Substitutions in a minibinder against Weissella shikimate kinase

Shikimate kinase (target): MKTAVLIGFMGAGKTTVGHELAELLGLPLIDTDKEIIRRTGQTPGEIFATAGEASFRELEYTVLRDVIHKGGVIATGGGIVETPGNIQLLSEAGVPVYYLSGSFGQTLERLADDDTRPILRTKTLLEVAALWRSRLPKYDAAATTTVQTDGKTPRDIARLIQIAFEG

Starting binder: DEVEEEFEELARIVKDPEKFKKLKRKLRKRGVDEEFIDALVEYRKSDDPEYRDALKSIIKFLLKKFFEELEEEQ

The predicted pose of the binder on its target:
Amino acid sequence: MKTAVLIGFMGAGKTTVGHELAELLGLPLIDTDKEIIRRTGQTPGEIFATAGEASFRELEYTVLRDVIHKGGVIATGGGIVETPGNIQLLSEAGVPVYYLSGSFGQTLERLADDDTRPILRTKTLLEVAALWRSRLPKYDAAATTTVQTDGKTPRDIARLIQIAFEG
Amino acid sequence: DEVEEEFEELARIVKDPEKFKKLKRKLRKRGVDEEFIDALVEYRKSDDPEYRDALKSIIKFLLKKFFEELEEEQ
């Protein structure tokens, strides 16, 4: 069973595009944040608060390592590239890694529409932009293919990936 | 559109240090959120095209919120 990995900043649509792509390919969807929740009973935010970022990143690495060759569409968290070991794992796994690359402006629109809005309560827009900027080269290092997402629906994006994946 | 036109005017003003200094003073007197002023400062300082585009998006987002607030006040 083949594997396709989706990476990208928060608000890039990884889970939504992942659902559409998994449907189009007839493959299961694996969401690494949901897998962390399944294993620990805690959300990423709860783990950050109780055990710290380093503990969360260690779990995230363990989950990615465990699932990257199992087959399916893998939707990752926006910070998965913060761990150099994950960048190495993604770049060396021999599976396609699709970076969902969108403008910061489209990121803002999606974050503003999100009812959870936890990032915008705790960070200024400038802080979010700085984080976004710092991650751009990390996504480039991990990705095999960059997918431009601006102006496209999740289904349109999934169809573009399907063509590349099956092609 | 109206937000894009306002941004272009602000972009011209930030290039002139004296005009920008006066603008910052006017905005502070009006109680404008410091994040808006900080975004203009960062936009003036940066020569990184991708970061400048992100800063433009922030400035336009905040301008749009101001226009929406004015409509609600009638």

All structures and binding effects described here are computed predictions, and none has been measured.

Variant 1. Changing the binder's glutamate 35 to aspartate and aspartate 48 to glycine is predicted to destabilize the complex relative to the starting design, which remains the reference, or best design so far. Glu35 hydrogen-bonds to the backbone of target Leu125 and Leu126, whereas the shorter Asp35 rests against target Thr122. Glycine removes Asp48's salt bridge to target Arg133. Either loss could outweigh the packing gained elsewhere.

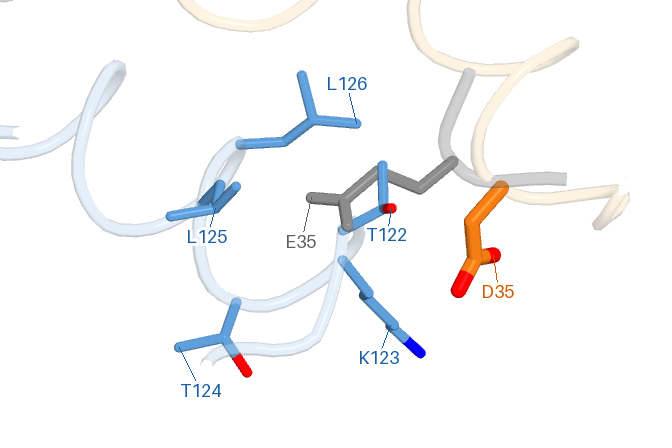
Glutamate 35 (old side chain, gray) to aspartate (new, orange), with target residues Thr122 to Leu126 in blue. Throughout, dashed lines are the polar contacts of just the one model drawn; only those that persist from model to model count as bonds in the text.

Variant 2. Aspartate 1 to serine, valine 32 to alanine, glutamate 35 to glutamine and glutamate 73 to alanine leave predicted stability about the same and are not kept. Of these positions, only 35 steadily touches the target. Gln35 retains the backbone hydrogen bond to target Leu125, which suggests that a negative charge is dispensable here.

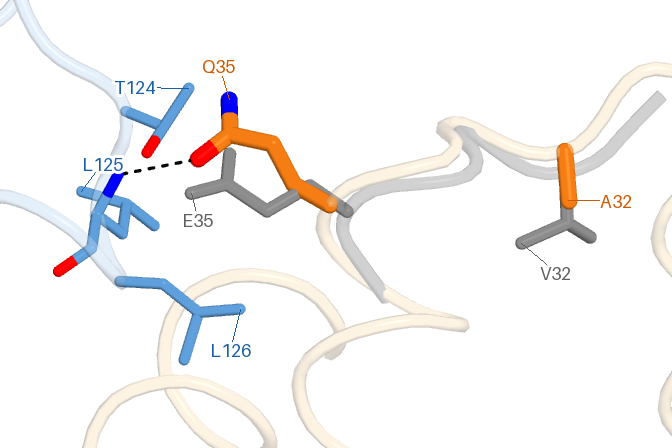
Glutamate 35 to glutamine and valine 32 to alanine, with target Thr124, Leu125 and Leu126.

Variant 3. Glutamate 50 to isoleucine and leucine 62 to histidine, both in binder helix 4, are predicted to stabilize the complex. Glu50 only grazes target Trp132 and Leu136, while Ile50 packs against Trp132 and Arg133, plausibly because a nonpolar side chain suits the indole ring and the arginine's aliphatic stem. His62 largely gives up the leucine's contact with target Leu125, and binder Tyr51 gains one with target Ala129. Neither substitution is tested alone, and both enter the reference.

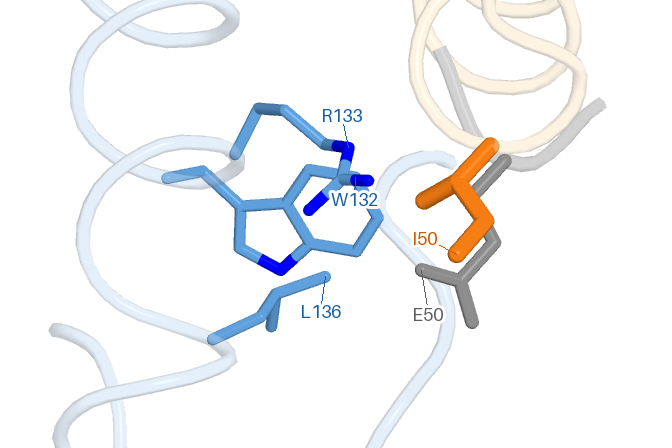
Glutamate 50 to isoleucine, with target Trp132, Arg133 and Leu136.

Variant 4. Glutamate 35 to tyrosine, glutamate 42 to arginine, serine 57 to lysine and isoleucine 58 to serine are predicted to destabilize the complex greatly, and are discarded. The binder cannot be placed reliably, so its new contacts are unknown. In the reference, Ile58 sits against target Phe104, Leu125 and Leu126, a hydrophobic patch that a small, polar serine probably suits poorly, though the other substitutions may contribute.

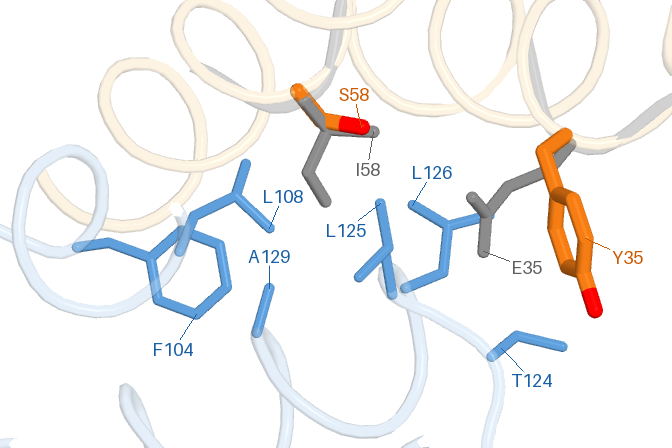
Isoleucine 58 to serine and glutamate 35 to tyrosine, overlaid on the reference pose, with target Phe104, Leu125 and Leu126.

Variant 5. With glutamate 42 to leucine and isoleucine 58 to phenylalanine, the predicted destabilization is large, and the reference stands. Both original side chains touch target Leu126, but the variant has no dependable binding geometry. An aromatic ring may be too bulky at binder position 58, or losing the charge at 42 may matter.

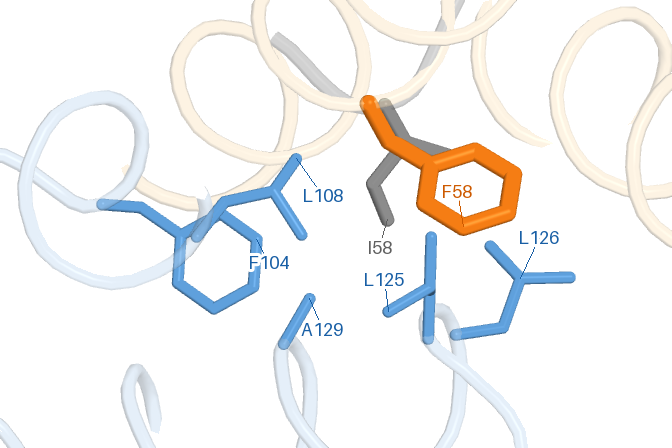
Isoleucine 58 to phenylalanine, overlaid on the reference pose, with target Phe104, Leu125 and Leu126.

Variant 6. Glutamate 35 to proline and alanine 39 to arginine, in binder helix 3, are predicted to destabilize the complex severely and are dropped. The variant's placement is uncertain. Proline cannot reproduce Glu35's hydrogen bonds to the target backbone, and arginine might crowd target Leu126, which Ala39 only brushes.

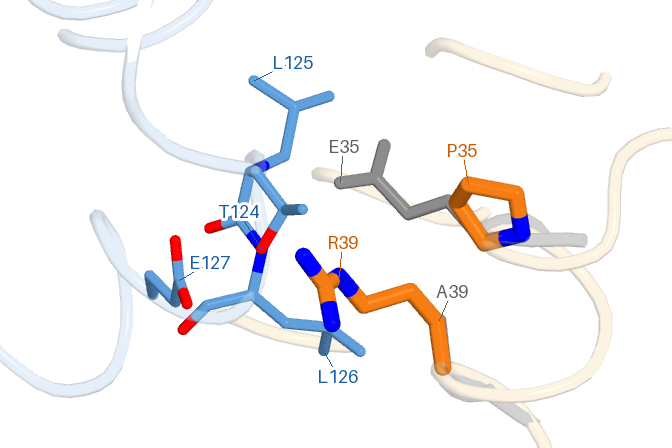
Glutamate 35 to proline and alanine 39 to arginine, overlaid on the reference pose, with target Thr124 to Glu127.

Variant 7. Substituting alanine 39 to tyrosine and tyrosine 51 to tryptophan is predicted to destabilize the complex strongly, so neither is kept. Both new rings reach target Leu126, and Trp51 preserves the tyrosine's contacts with target Ala129, Ala130 and Arg133. However, binder Glu35 loses its packing against target Leu125 and its backbone hydrogen bonds. The added bulk may push that part of helix 3 away.

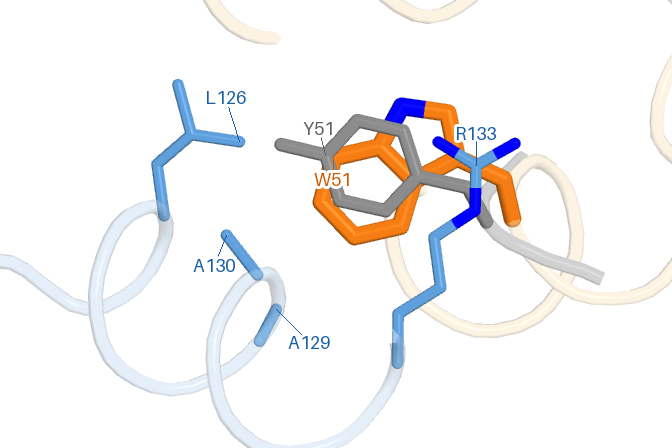
Tyrosine 51 to tryptophan, with target Leu126, Ala129, Ala130 and Arg133.

Variant 8. Aspartate 48 to methionine with tyrosine 51 to alanine gives a large predicted destabilization, and the reference is unchanged. Asp48 holds target Arg133 by a salt bridge, while Tyr51 lies against the same residue. No trustworthy arrangement emerges for the variant, but removing both the charge and the ring probably undoes this grip.

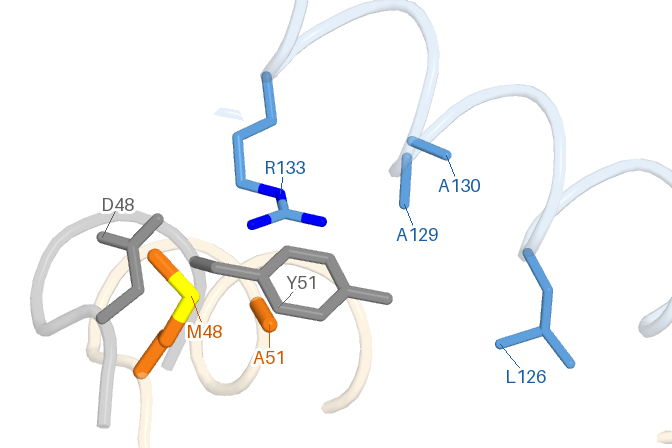
Tyrosine 51 to alanine and aspartate 48 to methionine, with target Ala129, Ala130 and Arg133.

Variant 9. Glutamate 35 to isoleucine, tyrosine 51 to glutamine, serine 57 to alanine and phenylalanine 61 to asparagine are predicted to destabilize the complex sharply and are set aside. The new contacts cannot be assigned. Likely costs include Glu35's hydrogen bonds, the Tyr51 ring, and the Phe61 ring that covers target Leu108, Ala112 and Leu125.

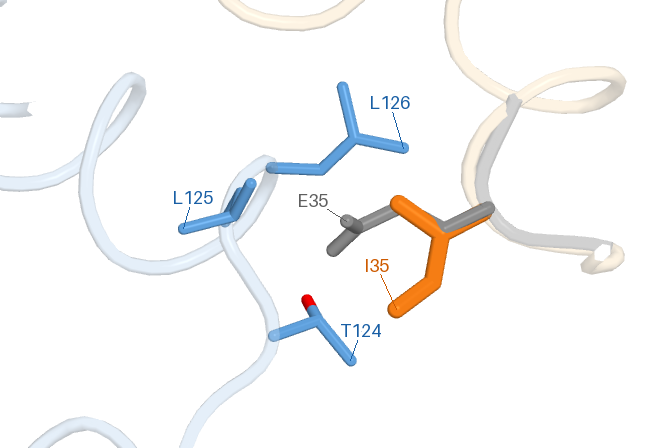
Glutamate 35 to isoleucine, overlaid on the reference pose, with target Thr124, Leu125 and Leu126.

Variant 10. Together, glutamate 35 to glutamine and leucine 55 to isoleucine are predicted to stabilize the complex, and this variant becomes the reference. Gln35 meets target Thr124 and keeps the backbone hydrogen bond to Leu125, though not to Leu126. Ile55 settles against target Leu126, which Leu55 hardly reaches. Since Gln35 also appears in the neutral variant 2, a closer fit of the beta-branched isoleucine is plausible, but no variant isolates it.

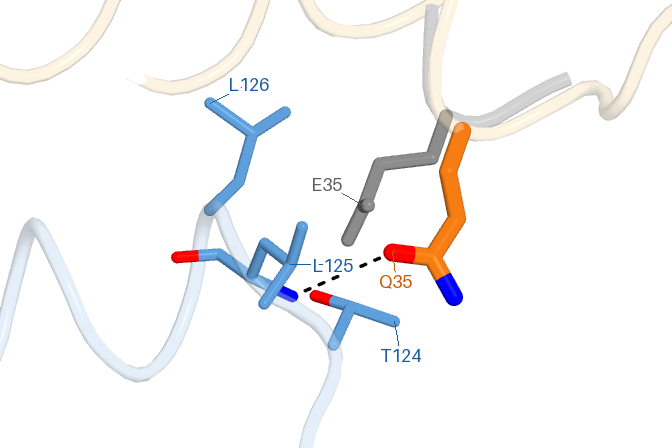
Glutamate 35 to glutamine, with target Thr124, Leu125 and Leu126.

Variant 11. Tyrosine 51 to alanine and phenylalanine 61 to histidine are predicted to destabilize the complex greatly and are not adopted. The binder's position is unresolved. Alanine removes the ring lying over target Ala129, Ala130 and Arg133, and histidine offers a smaller, more polar ring to target Leu108, Ala112 and Leu125. Both changes probably weaken hydrophobic packing.

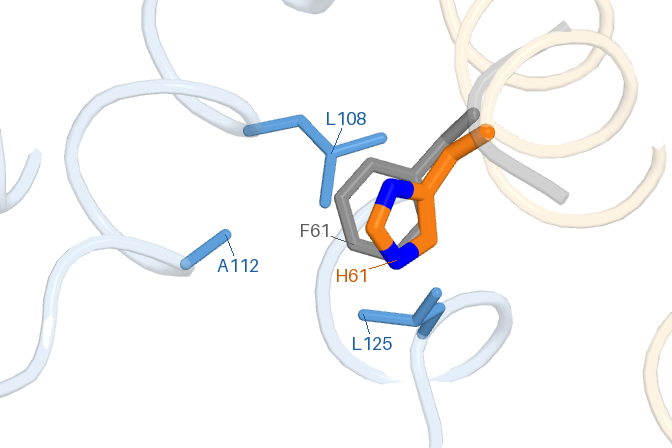
Phenylalanine 61 to histidine, overlaid on the reference pose, with target Leu108, Ala112 and Leu125.

Variant 12. The combination of glutamate 6 to lysine, phenylalanine 36 to leucine, isoleucine 58 to valine and phenylalanine 61 to tyrosine is predicted to stabilize the complex, and all four pass into the reference. Binder positions 6 and 36 lie outside the interface. Val58 keeps target Leu125 and Leu126 but loses Phe104, while Tyr61 keeps target Ala112 and Leu125 but loses Leu108. Binder Gln35 also loses its hydrogen bond. These contacts do not explain the gain.

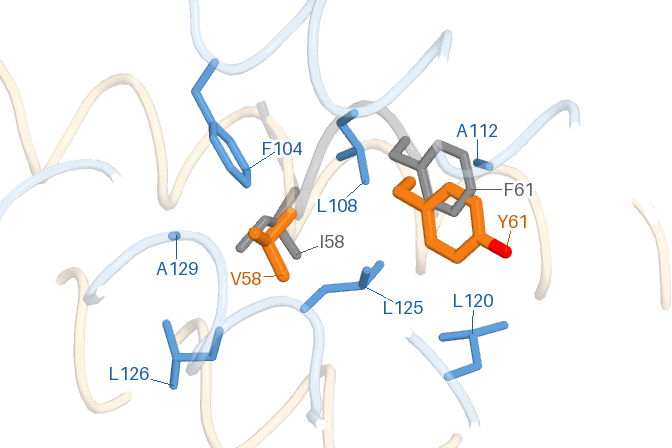
Isoleucine 58 to valine and phenylalanine 61 to tyrosine, with target Phe104, Leu108, Ala112, Leu125 and Leu126.

Variant 13. Alanine 39 to tryptophan, tyrosine 51 to lysine, alanine 54 to isoleucine and valine 58 to leucine are predicted to destabilize the complex severely, and none is retained. No reliable docking results. Binder Ala54 fits against target Phe104 and Trp132, where isoleucine may lack room, although bulk at 39, a reshaped 58 or the missing Tyr51 ring could also be responsible.

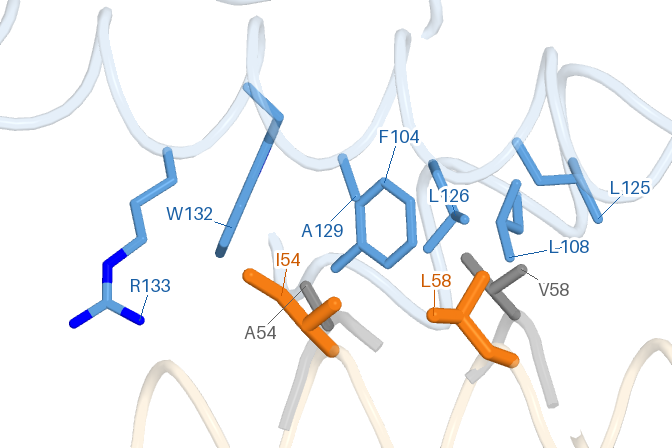
Alanine 54 to isoleucine and valine 58 to leucine, with target Phe104, Leu125, Leu126 and Trp132.

Variant 14. After lysine 26 to glutamate and phenylalanine 67 to methionine, predicted stability is essentially unchanged, and the reference stays. These positions, in binder helices 2 and 4, make no lasting target contact before or after, which probably explains why even a charge reversal is tolerated.

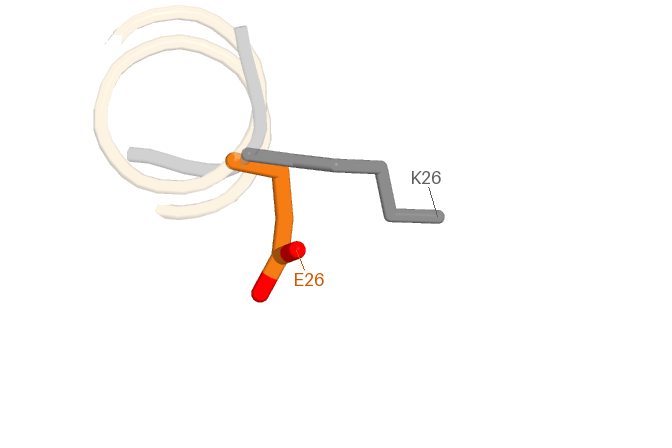
Lysine 26 to glutamate, with no target residue near enough to show.

Variant 15. Lysine 45 to arginine and aspartate 53 to glutamate are predicted neither to stabilize nor to destabilize the complex appreciably, and are not carried forward. Each preserves its charge, and neither the old nor the new side chains engage the target consistently.

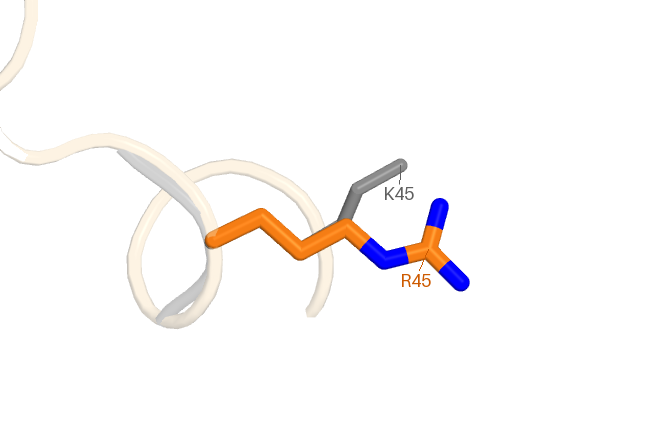
Lysine 45 to arginine, with no target residue close enough to draw.

Variant 16. Valine 41 to alanine and serine 57 to threonine have little predicted effect on stability, leaving the reference in place. Binder position 41 remains off the interface. Ser57 skims target Phe104, Gly105 and Leu108, and Thr57, with its extra methyl group, packs against Phe104. That added contact brings no evident net benefit.

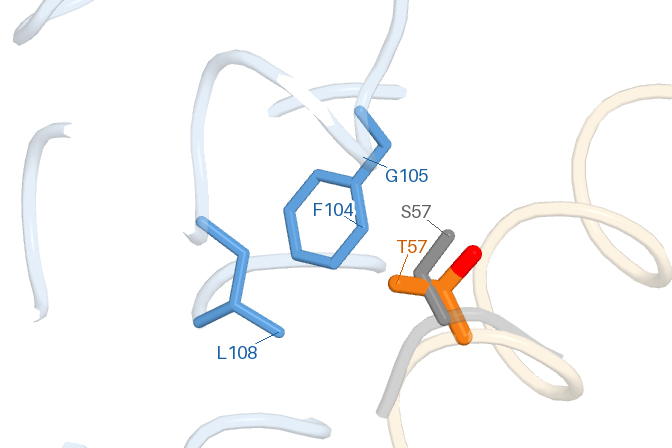
Serine 57 to threonine, with target Phe104, Gly105 and Leu108.

Variant 17. Changing glutamate 42 to glutamine and isoleucine 50 to phenylalanine is predicted to destabilize the complex, so the reference holds. Gln42 touches target Leu126 as the glutamate does. Phe50 keeps target Arg133 but exchanges Trp132 for Leu136. The larger ring may fit less well, or the charge at binder position 42 may be useful.

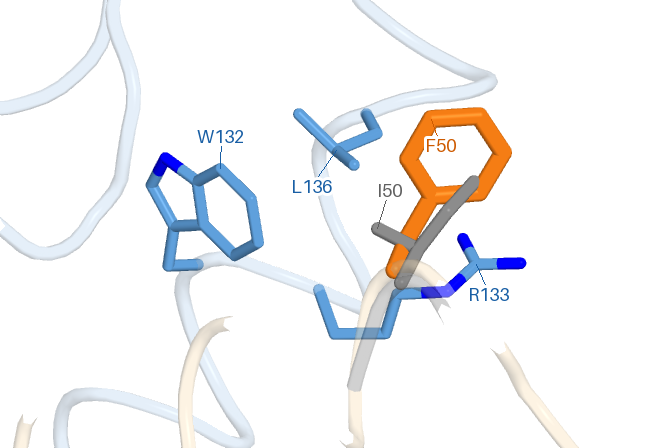
Isoleucine 50 to phenylalanine, with target Trp132, Arg133 and Leu136.

Variant 18. Isoleucine 50 to leucine and tyrosine 51 to phenylalanine leave predicted stability roughly level and are not taken up. Phe51 matches the tyrosine's contacts with target Ala129, Ala130 and Arg133, suggesting that the ring matters more than the hydroxyl. Leu50 keeps target Arg133 but loses Trp132, so that loss alone is unlikely to explain variant 17.

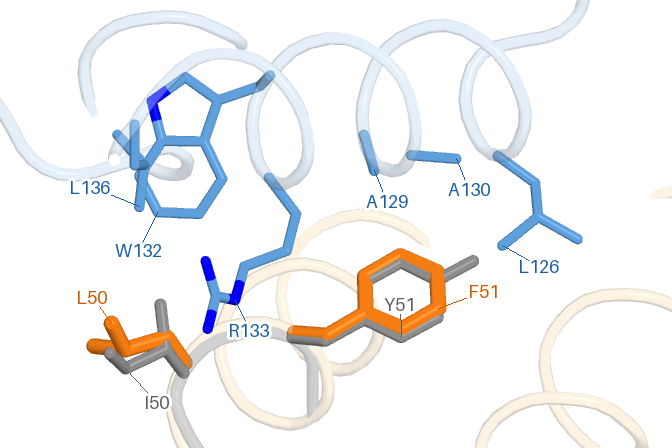
Tyrosine 51 to phenylalanine and isoleucine 50 to leucine, with target Ala129, Ala130, Trp132 and Arg133.

The best design overall is variant 12, predicted to form a far more stable complex than the starting binder, with a confidently modelled interface. It carries Lys6, Gln35, Leu36, Ile50, Ile55, Val58, Tyr61 and His62.

Final binder: DEVEEKFEELARIVKDPEKFKKLKRKLRKRGVDEQLIDALVEYRKSDDPIYRDAIKSVIKYHLKKFFEELEEEQ

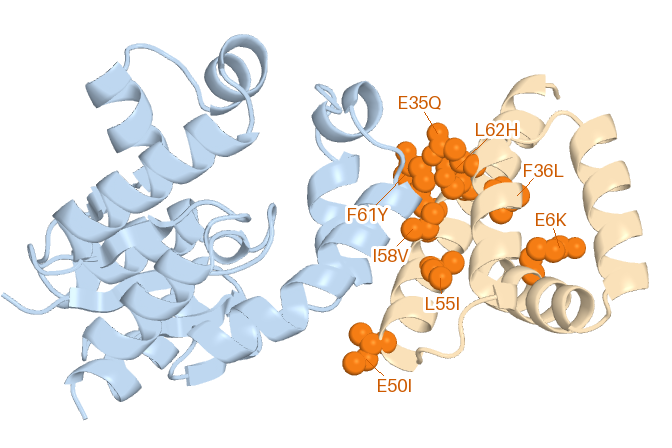
The final complex, with the target pale blue, the binder pale orange and side chains that differ from the start as orange spheres.

Against this target, the predictions favor a mostly hydrophobic face on binder helix 4. It needs medium-sized aliphatic side chains at 50, beside target Trp132 and Arg133, and at 55 and 58, on the patch formed by target Leu125 and Leu126. Tyrosine or phenylalanine suits both 51, over target Ala129, Ala130 and Arg133, and 61, over target Ala112 and Leu125. Alanine at 54 fits against target Phe104 and Trp132. Around this face, the favored binders keep Asp48 paired with target Arg133, Glu42 against target Leu126, and glutamine or glutamate at 35 near target Thr124 and Leu125.

The predictions disfavor bulky residues at binder positions 39 and 54, serine or phenylalanine at 58, small or polar replacements for the rings at 51 and 61, and loss of the acids at 42 and 48. Each caution is inferred from substitutions made in combination.